# Mutating a minibinder against an actinomycete cupin protein

The target was a cupin domain-containing protein from Actinomycetes, possibly one domain of a longer chain, and the binder was a 92-residue helical minibinder. All structures and binding outcomes here were computed, and none was measured by experiment.

Target sequence: MRELNMTIRRVATGHNAEGKAVFASDVELEHDGGGGPIIYQIWAGDYKGVHLPDDGSEPAVEDEYFPRTGGFRFLKITTPPNGAAPVPEPASGTFTPRRPMRYGFDADFPEGAGMHKTASIDLMMVLSGELTLELDDGASKTVKAGNTIIQNGTKHRWINNGDVPAVMVAVIIGVDHDDFA

Starting design: MKKFYEQVIKLIQFMIENAEFFDWELTMMQSVLYVVANMVEKGNPEAMEKLKKILEAFKQRLEFAQQNGFEKQVELLKKIIKALEKIIKENE

Co-folded model of the target and the binder:
Amino acid sequence: MRELNMTIRRVATGHNAEGKAVFASDVELEHDGGGGPIIYQIWAGDYKGVHLPDDGSEPAVEDEYFPRTGGFRFLKITTPPNGAAPVPEPASGTFTPRRPMRYGFDADFPEGAGMHKTASIDLMMVLSGELTLELDDGASKTVKAGNTIIQNGTKHRWINNGDVPAVMVAVIIGVDHDDFA
Amino acid sequence: MKKFYEQVIKLIQFMIENAEFFDWELTMMQSVLYVVANMVEKGNPEAMEKLKKILEAFKQRLEFAQQNGFEKQVELLKKIIKALEKIIKENE
Repeated sequence: MRELNMTIRRVATGHNAEGKAVFASDVELEHDGGGGPIIYQIWAGDYKGVHLPDDGSEPAVEDEYFPRTGGFRFLKITTPPNGAAPVPEPASGTFTPRRPMRYGFDADFPEGAGMHKTASIDLMMVLSGELTLELDDGASKTVKAGNTIIQNGTKHRWINNGDVPAVMVAVIIGVDHDDFA
Repeated sequence: MKKFYEQVIKLIQFMIENAEFFDWELTMMQSVLYVVANMVEKGNPEAMEKLKKILEAFKQRLEFAQQNGFEKQVELLKKIIKALEKIIKENE
């Protein structure tokens, strides 16, 4: 049996009809079933699509991995070691599909080896393992559990030079980026 | 232009239907095809050059998959490459 059914708990708050703070949901999330890194799409909001107080329901967002300016995506990302075999199939077919990266993303292939940039500021923390962040001209830094990273829309790639998966959480905040005008 | 755009979108849909066999690099390469589609839609003259570059990346990835015995990826990549070559030929 394949152990593809990994879940994470999400607790969300909201407001009842009387305006009181309540627990709106408490659920186990499946990963998105996309290939490559294991990604949990925890929460999302688009500009003008979220207004508080609300009942704590998941906001409706465009079917876009990267948010438009003023929006956000909250993710947990597991990056396998460099050169690892393809990610195993999900144990079940009941999961949220990964939103496509049609907006706010570009990458250099083949010359750039997948160096990419986004129309976003990414607020990140490593939960376990380690990752090397490479920027232009070979500049790089290795980050590990407990470290934080602010990705200001710079061209980069993540490399897991370790032998175990690296786990990060990220809040991707959509911002204007002249390269994507 | 509509034909070119529609052909790229169809290829992306094919890749989505087979995404369970993708690693991180293939997922990003699929996303670059969305960049190409957007360039085509906006009439960006560099769309074809970018499509040719991503085709080369898929060919390099096919070689990698063959060397490592990733049989499902090999089958998928051959189909993707054939489709890309057709798209390029018909819209060049």

The starting design bound in the model mainly through helices 2 and 3. Binder M28, V32, I54 and A57 gathered around target F109, with M28 also reaching target F105, G114 and H116. Binder K50 formed a salt bridge with target D106. Elsewhere, binder W24 rested against target P37, Y34 against target P100 and R102, and F70 against target A85 and P86, while E20 lay near the like-charged target E89.

Each candidate was made from, and compared with, the best design so far, called the template. Mutations always refer to the binder.

## 1. D23I/M28L

D23I/M28L was predicted to weaken binding severely. The complex could no longer be modelled with confidence, leaving no new contacts to read. Binder D23, in a loop, had only grazed target G35 and G36, whereas M28 in helix 2 had spanned target F105, F109, G114 and H116. Branched leucine may have fitted that surface less well than flexible methionine, but either mutation could have been responsible.

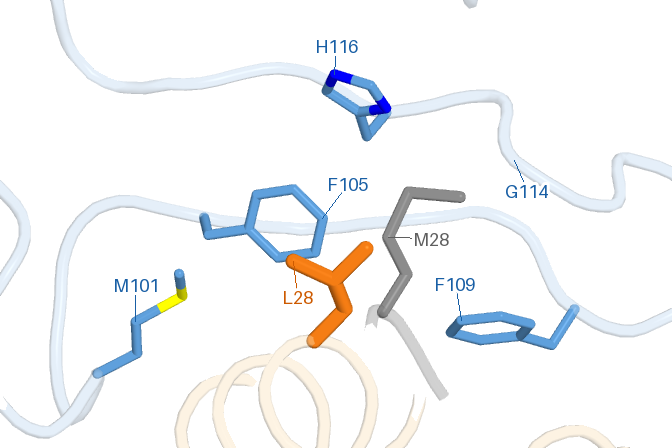
M28L near target M101, F105, F109, G114 and H116, with the old side chain gray, the new one orange and target residues blue. Throughout, dashed lines are the polar contacts of just the one model drawn; only those that persist from model to model count as bonds in the text.

## 2. F21N/K50N

This pair also scored far below the template and gave no reliable binding pose. Binder F21 in helix 1 had just brushed target P86, and K50 in helix 3 had supplied the salt bridge to target D106. Short, uncharged asparagine cannot replace that charge pairing, although losing the aromatic ring at 21 may have mattered too.

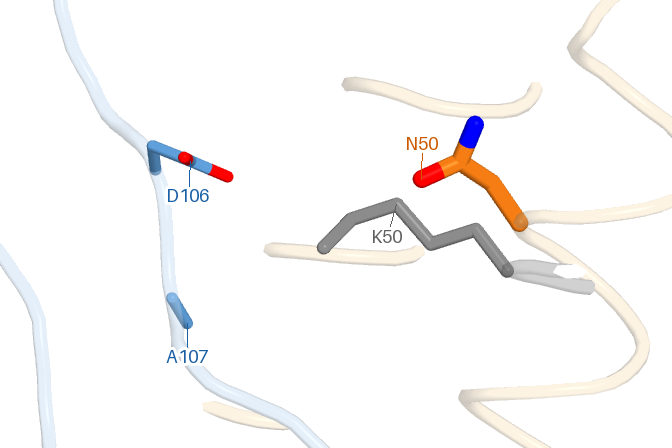
K50N with target D106 and A107.

## 3. M28N

On its own, M28N was predicted to diminish binding. Asparagine still touched target F105 and F109 but no longer reached G114 or H116. A short, polar amide is probably a poor partner for these aromatic rings compared with methionine's long, nonpolar chain. The starting design remained the template.

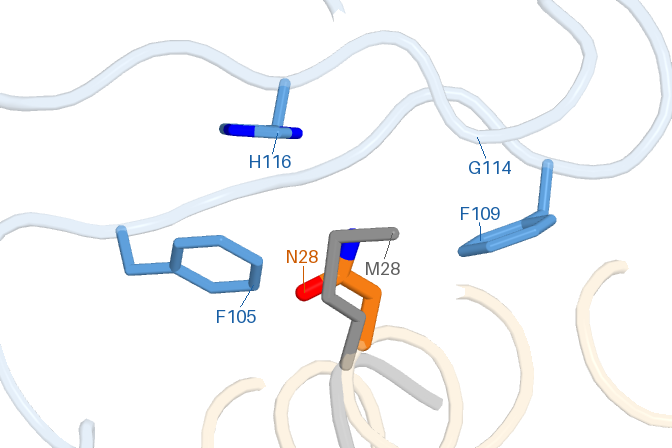
M28N among target F105, F109, G114 and H116.

## 4. I16Q

Predicted affinity was higher with I16Q, which became the template. Neither isoleucine nor glutamine at this helix 1 position held a consistent contact with the target. The pose shifted, however: binder D23 settled against target G35 and binder W24 gained target I39 and Y65, while M28 lost target H116. The benefit appeared indirect, and the contacts did not reveal why the binder moved.

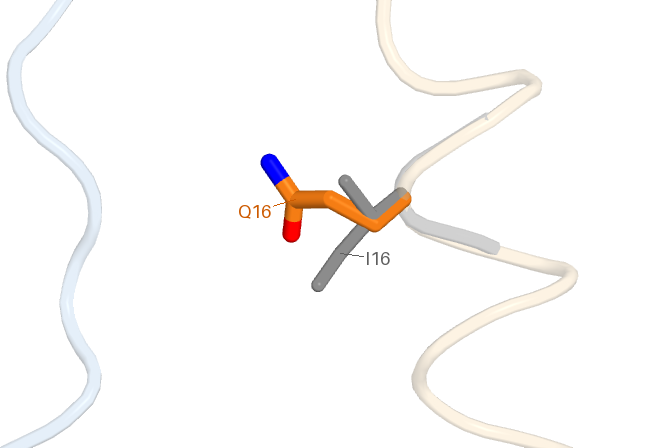
I16Q, with the old binder laid onto the new pose and no target residue close enough to draw.

## 5. T27Y/Q73R

T27Y/Q73R was predicted to boost binding, and both mutations were carried forward. In helix 2, T27 had only skimmed target R98 and M101. The larger tyrosine lay along target R98, R99, P100 and M101 and hydrogen-bonded to the R99 backbone, a role suited to a broad ring with a polar tip. In helix 4, R73 kept glutamine's contact with target E89 and added a hydrogen bond through its own backbone.

Binder A19 also gained target P97, and E20 bonded to the target G93 backbone, although W24 lost target Y65. Neither mutation could be credited separately.

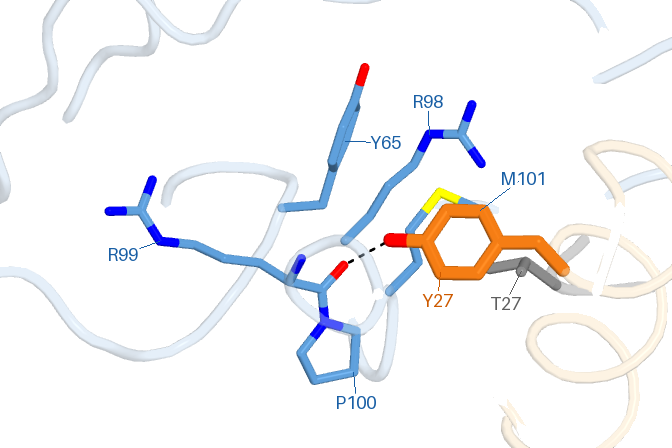
T27Y beside target Y65, R98, R99, P100 and M101.

## 6. F21Y/K72V

The F21Y/K72V combination was predicted to be neutral and was not kept. Tyrosine preserved the contact of binder position 21 with target S92 and added a hydrogen bond, while binder E20 lost its close fit against that serine. In helix 4, V72 retained both lysine's contact with target E89 and its backbone hydrogen bond, suggesting that this interaction did not require a positive charge.

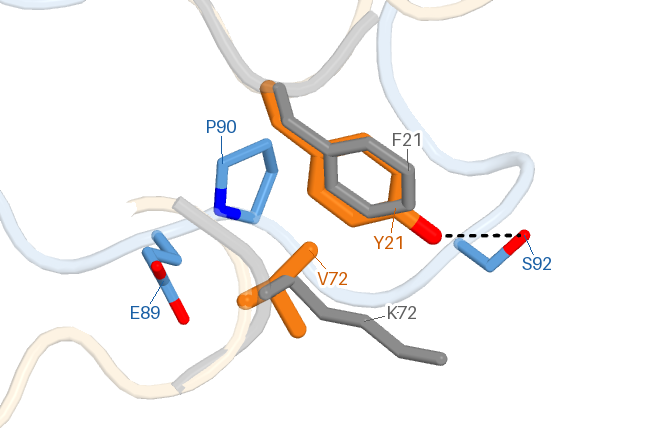
F21Y and K72V near target E89, P90 and S92.

## 7. A19F/Q60N

A19F/Q60N scored below the template. Binder A19 in helix 1 had sat against target P97, but phenylalanine found no lasting contact, and neighbouring E20 lost its hydrogen bonds to target S92 and G93. Position 60 in helix 3 stayed marginal to target P110. A bulky ring at 19 may have displaced the target loop, though that mutation was not tested alone.

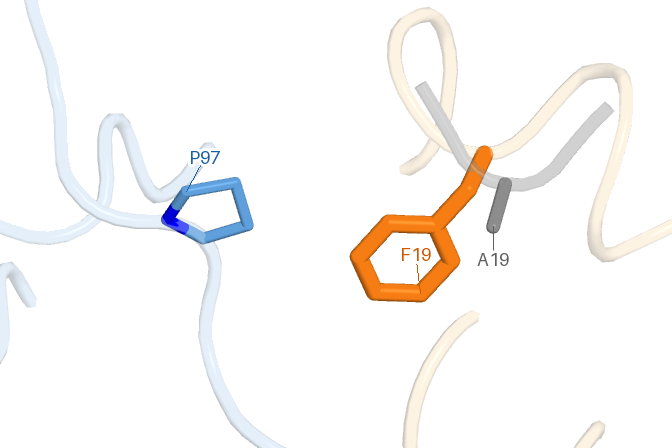
A19F beside target P97.

## 8. V32L/F64A

Predicted affinity was much lower with V32L/F64A. In helix 2, valine had touched target A107, and leucine extended to D106 and F109 as well. In helix 3, trimming F64 to alanine removed its contact with target P86. Binder E20 also came away from target S92, and Y27 from R99. Aromatic rings stack well on proline, so losing F64 was a plausible cause, as was crowding by L32.

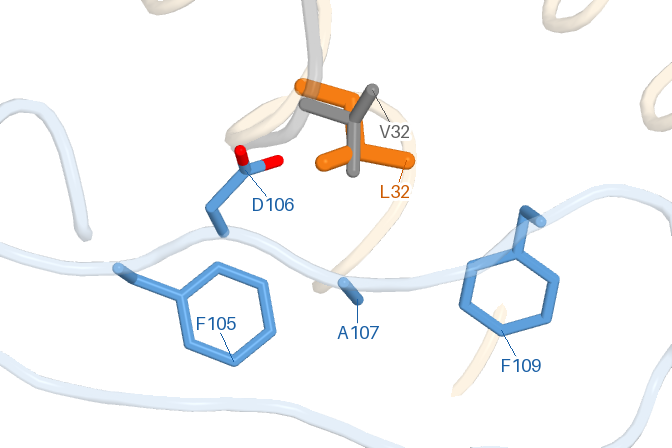
V32L with target F105, D106, A107 and F109.

## 9. I54L

I54L left predicted binding essentially unchanged, and the template kept isoleucine. Both residues leaned against target F109 from helix 3, although binder E20 lost its hydrogen bond to target S92 in the variant. This side of the ring seemed to accept either shape of a similarly sized hydrophobic side chain.

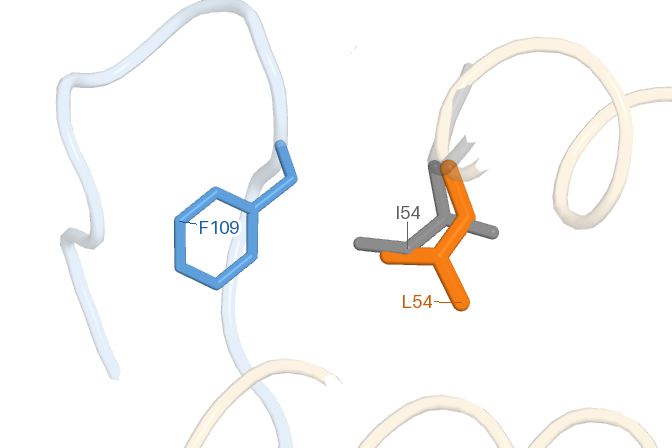
I54L beside target F109.

## 10. A57R

A57R was predicted to be deleterious. Alanine in helix 3 had fitted against both target F109 and P110, whereas arginine kept only F109. Binder K53 picked up P110 and W24 regained target Y65, but Y27 lost target R99 and R73 no longer lay against target E89. A long, charged side chain probably suited this close, nonpolar spot poorly and nudged the binder out of place.

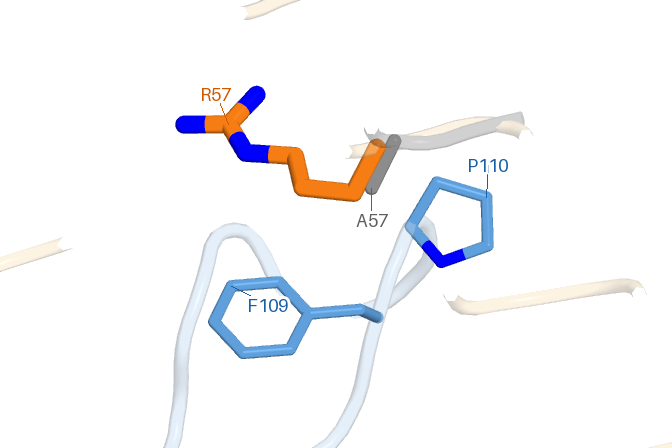
A57R with target F109 and P110.

## 11. K72S/R73V

K72S/R73V was predicted to diminish binding sharply. Both helix 4 positions had touched target E89 and hydrogen-bonded to it through their backbones, and neither replacement stayed in contact. Binder A19 and E20 also lost target P97 and S92, respectively. Because valine had been tolerated at 72, loss of charge there was an unlikely explanation. Valine at 73, serine at 72 or the two together may have disturbed the local backbone.

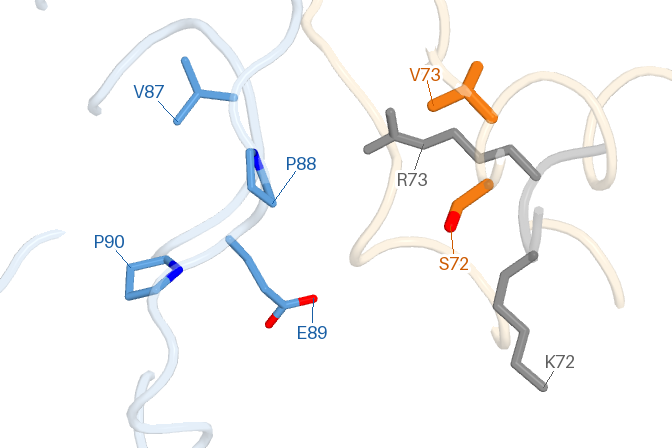
R73V and K72S near target V87, P88, E89 and P90.

## 12. S31G/K72R

S31G/K72R was predicted to strengthen binding and became the template. In helix 2, S31 had touched target M101 and F105 and hydrogen-bonded to the M101 backbone, while glycine made only glancing contact. R72 engaged target E89 just as lysine had.

Nearby, binder W24 regained target Y65 and M28 gained target M101. Binder Y27 moved its hydrogen bond from the target R99 backbone to that of R98, giving up contact with R99 and M101. Removing the serine side chain may have let these larger residues settle better, but the two mutations were not separated.

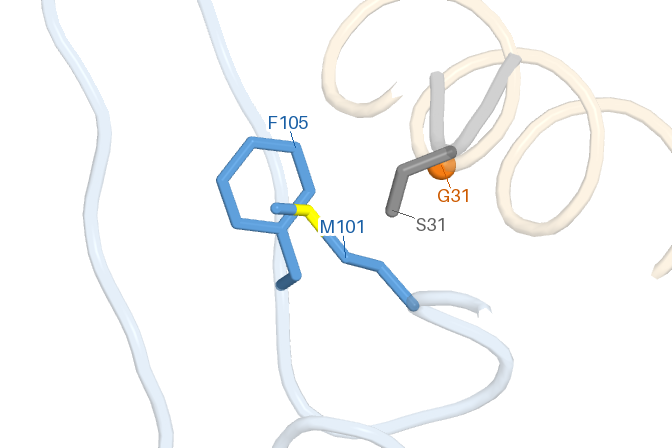
S31G next to target M101 and F105.

## 13. M15L/N68M

With M15L/N68M, predicted affinity was lower. Position 15 in helix 1 stayed off the target. In helix 3, methionine turned the faint contact of N68 with target P86 into a closer one, but binder F70 lost that same proline. Binder Y34 also lost a hydrogen bond to target R102, and R73 its close contact with target E89. Methionine may simply have competed with F70 for P86.

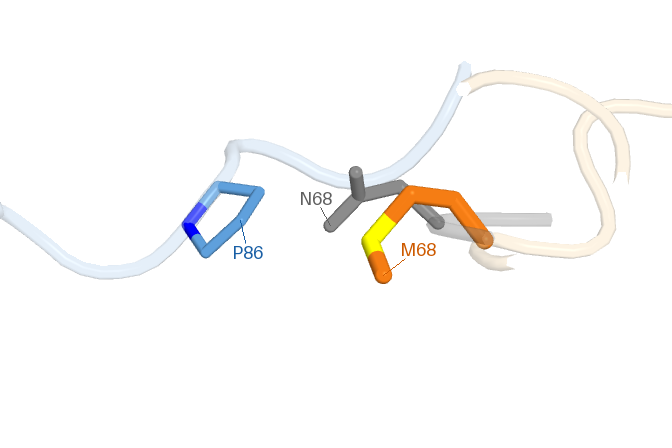
N68M beside target P86.

## 14. Q13D/R72L

This candidate scored level with the template and was not adopted. Neither residue at helix 1 position 13 engaged the target. L72 kept arginine's contact and backbone hydrogen bond with target E89, and binder K42 gained a hydrogen bond to the target A181 backbone. As with valine, an uncharged residue appeared sufficient at 72.

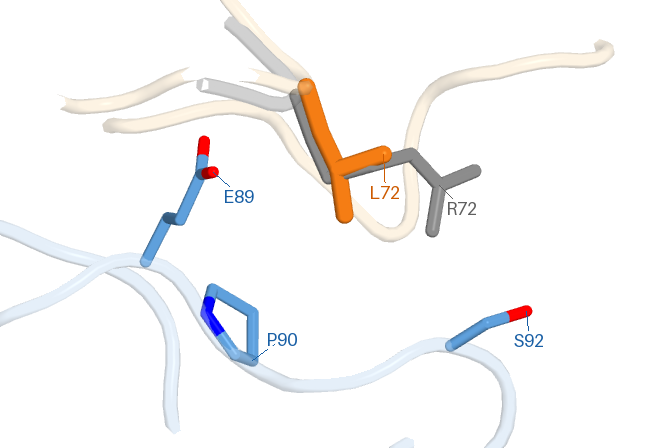
R72L near target E89, P90 and S92.

## 15. F22L/M28I

F22L/M28I was predicted to weaken binding. Binder loop position 22 remained peripheral, brushing target G34 and R98 instead of G34 and G35. M28 had reached target M101, F105, F109 and H116, but isoleucine held only the phenylalanines. Binder Y27 gained contacts, while A19, E20 and F21 lost interactions with target P97, G93 and S92. The shorter reach at 28 echoed M28N, although F22L may have contributed.

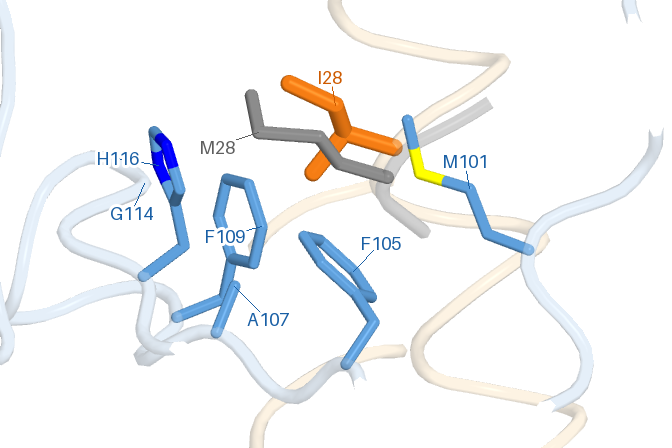
M28I among target M101, F105, A107, F109, G114 and H116.

## 16. E25P

E25P was predicted to be neutral, so the template stood. Neither residue made a persistent target contact, and binder M28 gained target G114. Proline often disrupts helices, but this position lay near the start of helix 2, where it is more easily accommodated.

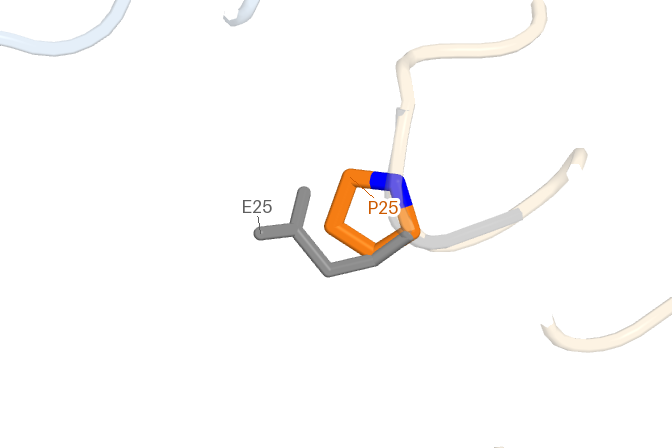
E25P, with no target residue close enough to draw.

## 17. F22V/D23W

F22V/D23W scored far below the template. V22 only grazed target G34, and W23 touched target G35 as aspartate had. Binder A19, F21 and W24 lost target P97, S92 and Y65, respectively, and a new salt bridge from R72 to target E89 did not compensate. These loop mutations may have altered the turn into helix 2, where aspartate can cap the helix, but their effects could not be separated.

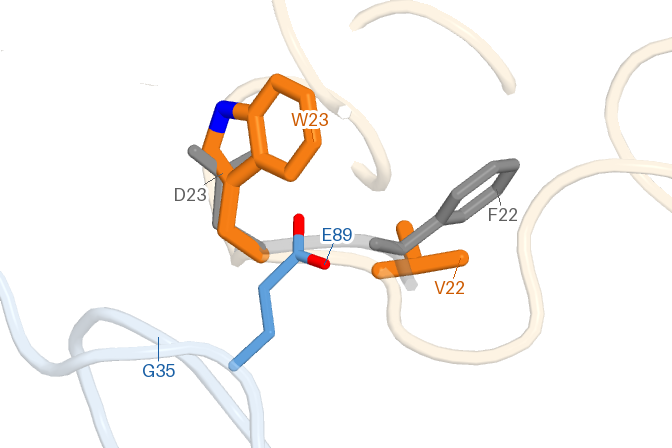
F22V and D23W with target G35 and E89.

## The best design

Candidate 12 was the best overall, carrying I16Q/T27Y/S31G/K72R/Q73R. Its predicted binding was far stronger than that of the starting design, and its interface was modelled with confidence. In this model, binder Q16 touched target P100.

Final design: MKKFYEQVIKLIQFMQENAEFFDWELYMMQGVLYVVANMVEKGNPEAMEKLKKILEAFKQRLEFAQQNGFERRVELLKKIIKALEKIIKENE

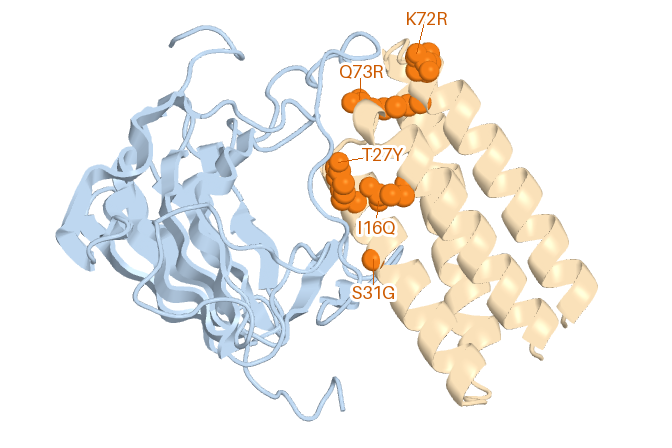
The whole final complex, with the target pale blue, the binder pale orange and side chains that differ from the start as orange spheres.

## What the predictions favor

The predictions favor a hydrophobic cluster around target F105 and F109, formed by binder M28, M29, V32, I54 and A57. Position 28 did best with long, flexible methionine and 57 with small alanine, while 54 accepted isoleucine or leucine. Beside this cluster, the best design kept K50 paired with target D106.

Along target R98 to R102, the favored arrangement combined aromatic W24, Y27 and Y34 with glycine at 31, supported by glutamine at 16. Small A19 met target P97, E20 hydrogen-bonded to target S92 and G93, and aromatic F64 and F70 covered target P86. Binder positions 71 to 73 held target E89 through backbone hydrogen bonds, with arginine retained at 73 and charge apparently optional at 72.

The clearest changes to avoid are asparagine at 28 and arginine at 57, each predicted to be deleterious alone. Evidence from paired mutations also argues against branched residues at 28, bulk at 19, hydrophobic replacements for D23, removal of K50 or F64, and K72S/R73V. Extra contact at a mutated position did not reliably improve predicted binding when interactions elsewhere were lost.